Design review of a nanobody against a universal stress protein

The starting design was a nanobody (VHH) modelled against a helix and a neighbouring strand of its target, a universal stress protein family member from Eubacteriales. All structures were computed, and every statement about binding is a prediction drawn from a modelled interface, not a measurement.

Target sequence: MYIKDNIMVCVTQQKTCERLISNGSRLKESFGSELYVIHVVKDGDNFLYDDKEPDALQYLFNISKEAGAELTVLRSDDVVETLKTFAKEKSIGHIVLGEPPKTRKACVIDDLIVSLPQSKFHVIPAN

Starting nanobody: QWQLVESGGGLVQAGGSLRLSCTASGFISSVRLSGWYRQTAGNEREWVAMIRSSGSISYADSVKGRFTISRDNAKNTVYLQMNSLKPEDTAVYYCATPGPGVPQFTSWGQGTPVTVSS

Backbone model:
Amino acid sequence: MYIKDNIMVCVTQQKTCERLISNGSRLKESFGSELYVIHVVKDGDNFLYDDKEPDALQYLFNISKEAGAELTVLRSDDVVETLKTFAKEKSIGHIVLGEPPKTRKACVIDDLIVSLPQSKFHVIPAN
Amino acid sequence: QWQLVESGGGLVQAGGSLRLSCTASGFISSVRLSGWYRQTAGNEREWVAMIRSSGSISYADSVKGRFTISRDNAKNTVYLQMNSLKPEDTAVYYCATPGPGVPQFTSWGQGTPVTVSS
């Protein structure tokens, strides 16, 4: 039995966002559900961690639009709670994320898994 | 298929202690995390504690300082030591883990009931 749930693609870096969104788009086509792209950045950090923020955000908007996704960009110091709230509000059942760099010990993915235990997590390996 | 079997629940007076055990059919060192949840009647399951493959641990605020999660990889078992128990800790306790692979699905045990009498 297949669950009809919406898809949330959590993007953090410009260099990986197209691949993550493509994964989300394939899921959208498979389930016939809604696709959301979300980027949450802490105060003081650059959007998509890019010094050329206006170009990066325009790029993200364009590829999200091409994928038929609703793009949300938010600034928040509580990334996990923001993603959890968004996931509940949009009835998200599938979450697409990139595997974080190995140098990071704090992992948003683990916190989301325990906070949203009925969601299916598509953790995409780093290249 | 992952199987998780909880044990150690029971009836205890407030202020008392219980130790829950969860034995897994797969290697717990190979999964991203293992955790404990609890559920009272009519409510959603709430997260209580997790231990990551790295050994890093997190707790819900409501249990910090009273509960301790630990892992024994040789016995393929995750434990929850519950001290200074309160009546509001009364619940069915579930062991849970996401399986390996993509997508990751949370697997659940059958649950072990804990009752804390005042």

Numbering runs sequentially along each chain and follows no antibody scheme. At the acidic end of the target helix, nanobody R32 in CDR1 formed salt bridges with target E99 and D110, and R52 in CDR2 did so with target D110 and D111. Nanobody L33 lay against target D110, I113 and V114, while the nanobody's Y37, W47 and M50 also gathered around that valine.

In CDR3, P98 touched target I113, V102 and P103 rested on the target strand, and Q104 made a backbone hydrogen bond with target F121. Nanobody Y37, T106 and W108 met target P117 in the loop between helix and strand. Each round mutated the working design, meaning the best nanobody so far.

Round 1 tried L33D+F105L, which was predicted to bind far more weakly than the start. L33 had packed against target D110, I113 and V114, whereas F105 only grazed target K120. The variant could not be placed reliably. An aspartate beside an acid and hydrophobic side chains was a plausible cause, although neither mutation was tested alone.

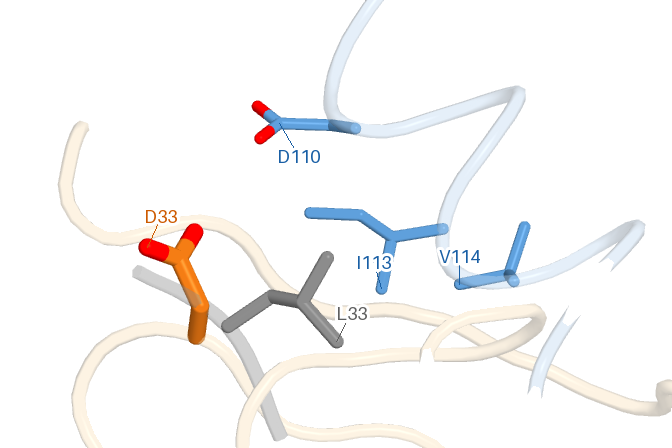
L33D is overlaid on the earlier pose, with the old side chain gray, the new one orange, and target D110, I113 and V114 blue. Dashes in these pictures mark polar contacts in a single prediction; the description keeps to bonds found in a majority of the models.

Round 2 introduced R32Y+P98I, and the modelled interaction suffered badly. R32 had paired with target E99 and D110, and P98 had touched target I113. No dependable pose emerged. Tyrosine cannot form those salt bridges, and replacing proline may have loosened CDR3, so either mutation could have been responsible.

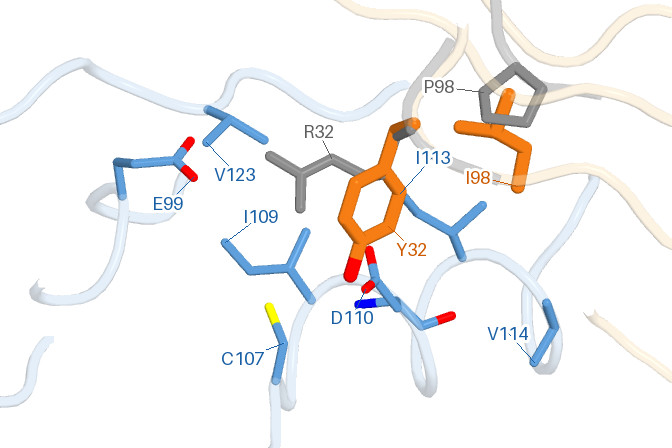
R32Y+P98I is overlaid on the earlier pose near target E99, I109, D110 and I113.

In round 3, G99D was computed to be strongly unfavorable. This CDR3 glycine had no lasting contact with the target, and the variant's placement was uncertain, so contacts did not explain the result. The loop may need glycine's flexibility, or may tolerate no negative charge near target D110.

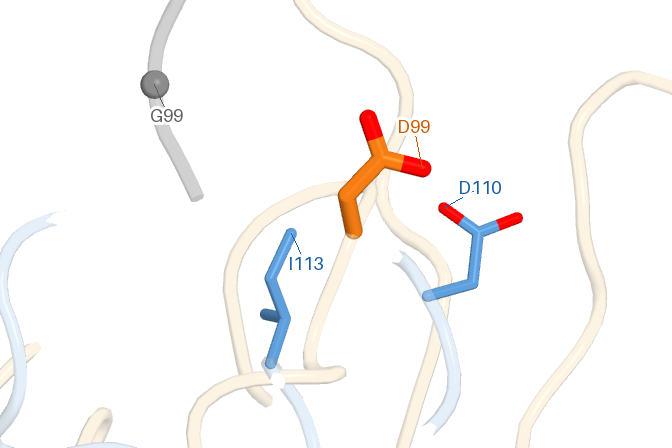
G99D is overlaid on the earlier pose beside target D110 and I113.

Round 4 made L33Y, probably a much weaker binder than the working design. Leucine had fitted against target D110, I113 and V114, but with tyrosine the nanobody found no convincing position. The larger ring was presumably a poor match for the space against the helix.

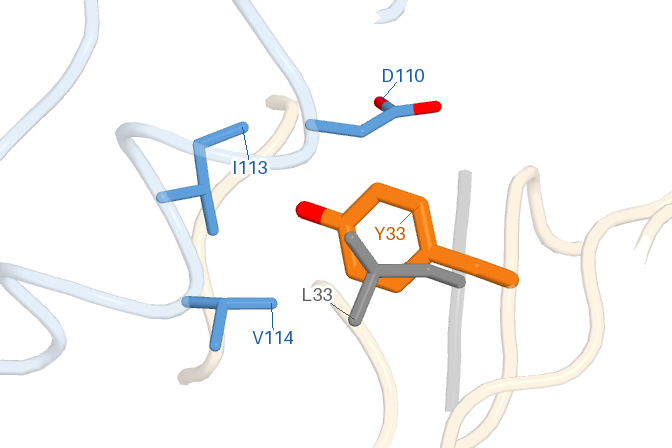
L33Y is shown with target D110, I113 and V114.

Round 5 combined P103Y+Q104E, and the predicted interaction suffered. P103 had rested on target K120 and H122, next to the backbone bond between Q104 and target F121. The new contacts could not be established. A backbone bond requires no particular side chain, but losing proline or adding charge may have disturbed its alignment.

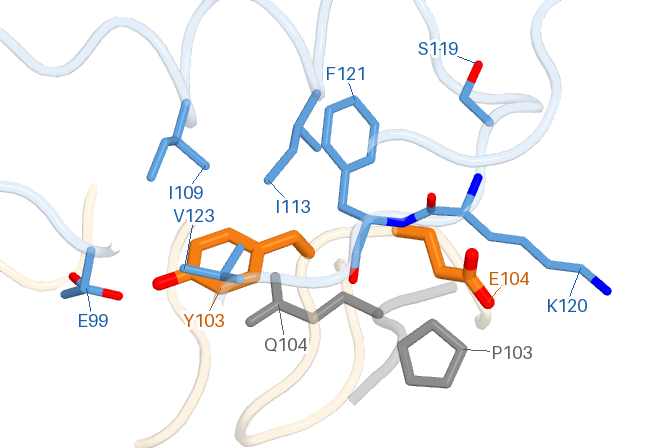
P103Y+Q104E is overlaid on the earlier pose near target S119, K120, F121 and V123.

In round 6, L33V was predicted to be highly unfavorable. No trustworthy pose remained to compare with leucine's packing on target D110, I113 and V114. Valine is also hydrophobic but is shorter and branches closer to the backbone, which suggested that this position depended on reach and shape as well.

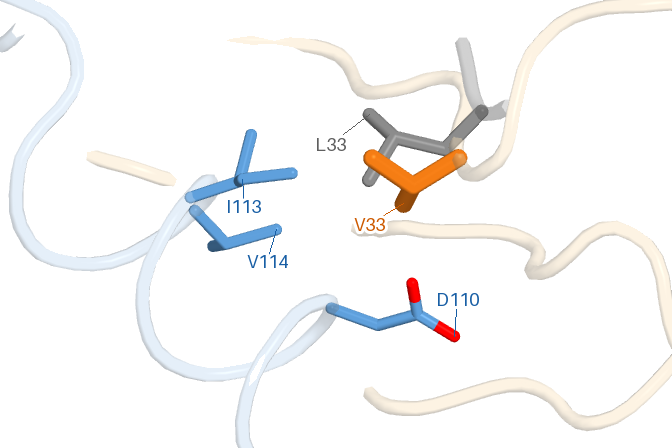
L33V is shown against target D110, I113 and V114.

Round 7 tested F105I, which was probably a stronger binder than the working design. Phenylalanine had merely brushed target K120, whereas isoleucine packed on target I113 and P117. Nanobody P103 gained contact with target F121 and V123, although R32 lost its bridge to target E99 and P98 left target I113. The smaller side chain may have let CDR3 settle better on this hydrophobic surface. F105I was carried forward.

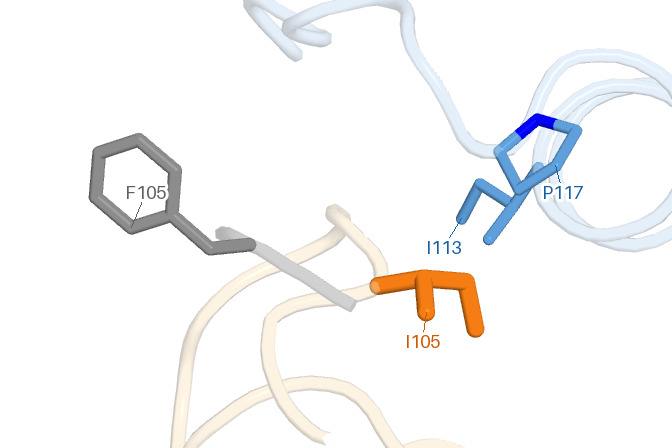
F105I is shown with target I113 and P117, with the previous nanobody overlaid on the new pose.

Round 8 brought in R52S+P103M, and the computed interaction suffered severely. The nanobody adopted a different pose. R52's salt bridges to target D110 and D111 disappeared, leaving serine only skimming target D111 and V114. Methionine packed on target I113 and V123, where proline had met F121 and V123. Lost charge pairing was a likely contributor, but the two effects could not be separated.

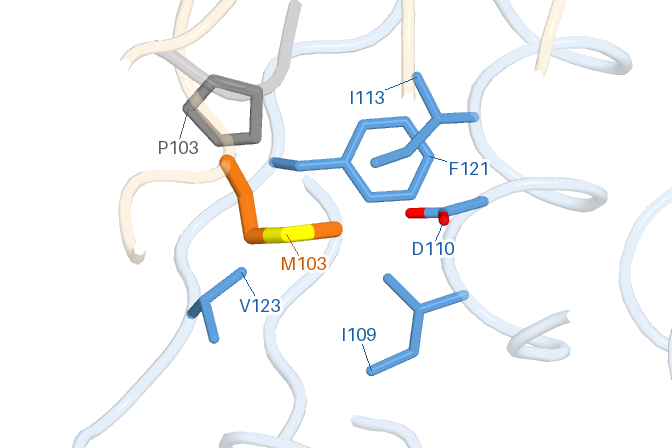
P103M is shown among target I109, D110, I113, F121 and V123.

In round 9, R32N+R52Y was predicted to be very unfavorable. Both arginines had formed salt bridges with target D110, and R52 had also paired with target D111. The variant had no reliable placement. Neutral replacements probably left this acidic patch without the positive partners that had oriented the nanobody.

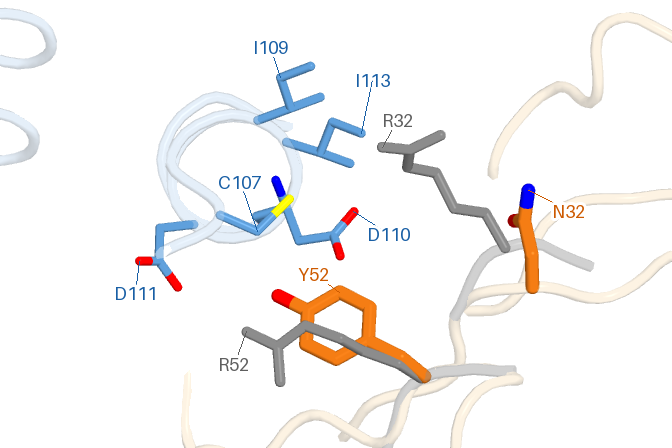
R32N+R52Y is overlaid on the earlier pose near target I109, D110, D111 and I113.

Round 10 tried S34I+M50F, which was expected to bind more strongly than the working design. Position 34 in CDR1 made no persistent target contact before or after. Methionine had spread across target D110, D111 and V114, while phenylalanine packed on V114 alone. Nanobody R32 regained its bridge to target E99 and shifted its packing from target I113 to I109 and D110. Meanwhile, Y37 stopped packing on target V114, and P103 on target F121. The ring may have suited the hydrophobic valine, or isoleucine may have supported CDR1 internally. Neither could be credited alone, and both were kept.

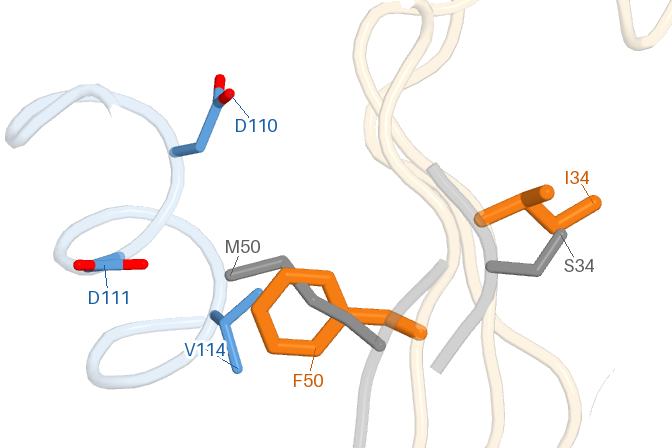
S34I+M50F is shown with target D110, D111 and V114.

Round 11 made P103D, and the modelled interaction suffered greatly. Proline had by then returned to target K120 and H122, whereas aspartate scarcely reached target F121. Farther away, nanobody R32 lost its bridge to target E99 and its packing on target I109 and D110. Proline's compact, rigid ring appeared more useful than a possible charge pairing with the target lysine.

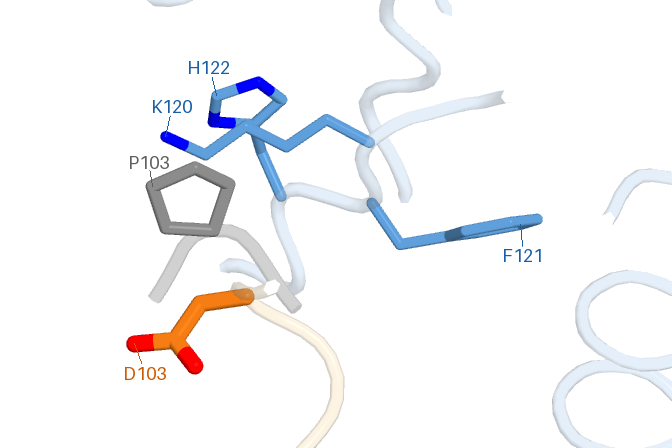
P103D is shown beside target K120, F121 and H122.

In round 12, L33R+P103W was computed to be strongly unfavorable. L33 had packed on the target helix at D110, I113 and V114, and P103 on the target strand at K120 and H122. No credible pose was obtained. Both replacements may have been too bulky, and the nearby target acid was apparently not enough to make the pair acceptable.

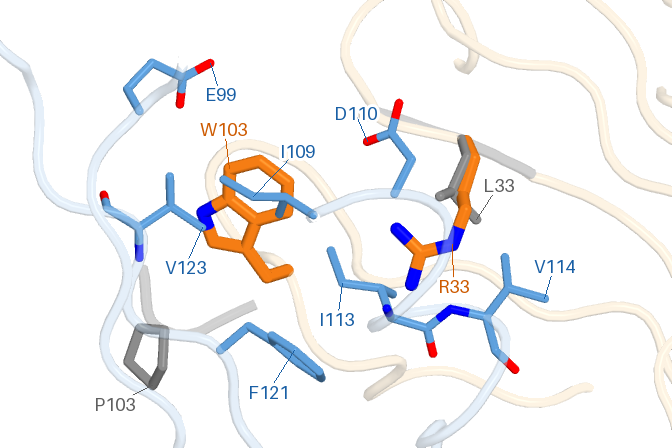
L33R+P103W is overlaid on the earlier pose near target D110, I113, V114, F121 and V123.

Round 13 tested R52H, probably a far weaker binder than the working design. Arginine's salt bridges with target D110 and D111 gave way to histidine packing on target A106. As the pose shifted, nanobody P100 reached target V123, but R32 lost target E99 and I109, and P103 lost target K120. Histidine is shorter and mostly uncharged, so this single mutation supported a need for a long, positive side chain.

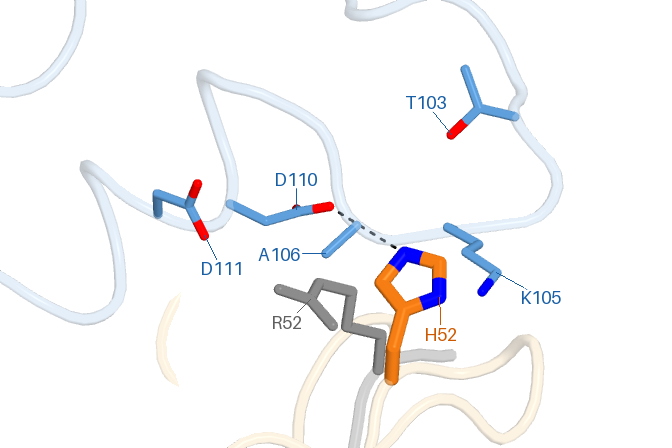
R52H is shown with target T103, K105, A106, D110 and D111.

Round 14 introduced P98L, and the predicted interaction suffered heavily. Leucine kept proline's contact with target I113 and added target D110, while P103 gained target F121. However, the nanobody moved, and R32 lost its bridge to target E99 and its packing on target I109 and D110. Extra local contact seemed to come at the expense of the overall fit.

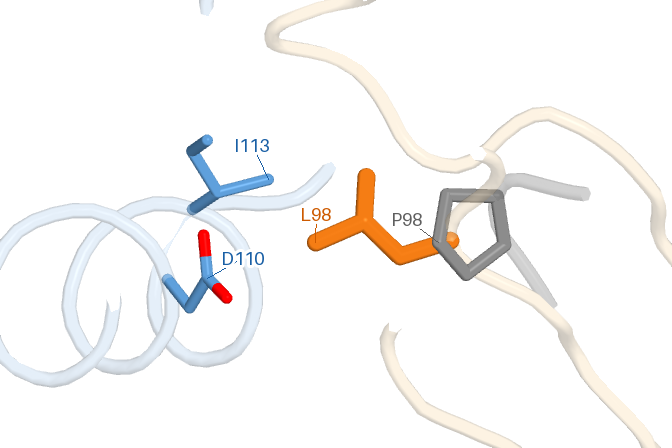
P98L is shown with target D110 and I113, with the previous nanobody overlaid on the new pose.

In round 15, P98I+V102A was predicted to be highly unfavorable. Isoleucine still touched target I113, and position 102 had no stable target contact with either side chain. The pose again shifted, and nanobody R32 lost the same contacts as with P98L. That resemblance suggested a structural role for proline, although a contribution from V102A could not be excluded.

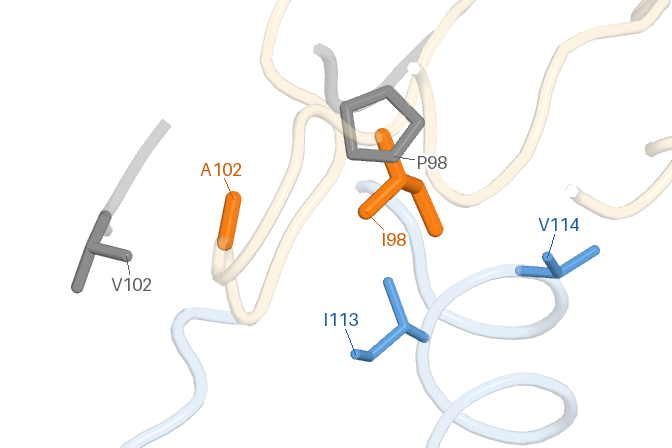
P98I+V102A is shown with target I113 and V114, with the previous nanobody overlaid on the new pose.

Round 16 made Q104L, which was probably a stronger binder than the working design. Leucine preserved the backbone hydrogen bond with target F121 and added packing against the same residue. A nonpolar side chain likely suited this aromatic neighbour better than glutamine had. Q104L was kept.

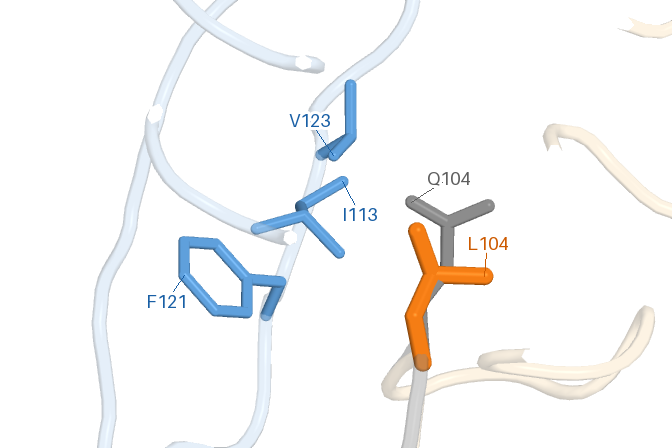
Q104L is shown beside target I113, F121 and V123.

The best design overall carried S34I+M50F+Q104L+F105I and was predicted to bind far better than the start. In its confidently modelled interface, nanobody I105 now lay against target K120, and framework E44 formed a salt bridge with target K88.

Final nanobody: QWQLVESGGGLVQAGGSLRLSCTASGFISSVRLIGWYRQTAGNEREWVAFIRSSGSISYADSVKGRFTISRDNAKNTVYLQMNSLKPEDTAVYYCATPGPGVPLITSWGQGTPVTVSS

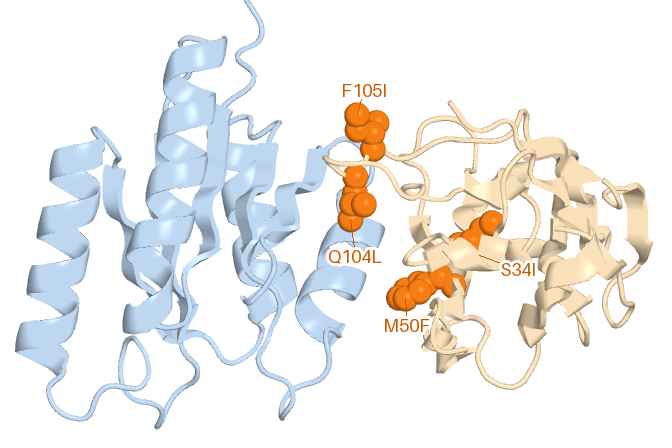
The whole final complex is shown with the target pale blue, the nanobody pale orange, and side chains that differ from the start as orange spheres.

For this target, the predictions favored arginines at nanobody positions 32 and 52, facing target E99, D110 and D111, and leucine at position 33 against the helix. They favored aromatic nanobody residues around target V114 and P117, namely Y37, W47, F50 and W108, although F50 was tested only with I34 and the others were never varied. In CDR3 they favored prolines at 98 and 103, glycine at 99, isoleucine at 105, and a leucine at 104 that both packed on target F121 and bonded to its backbone.

The predictions argued against neutralizing the arginines, making nanobody position 33 shorter, bulkier or charged, replacing either of those prolines, or placing aspartate at 99 or 103. Added hydrophobic contact was favored where the nanobody also kept its seat on the helix and its charge pairing with the acidic patch.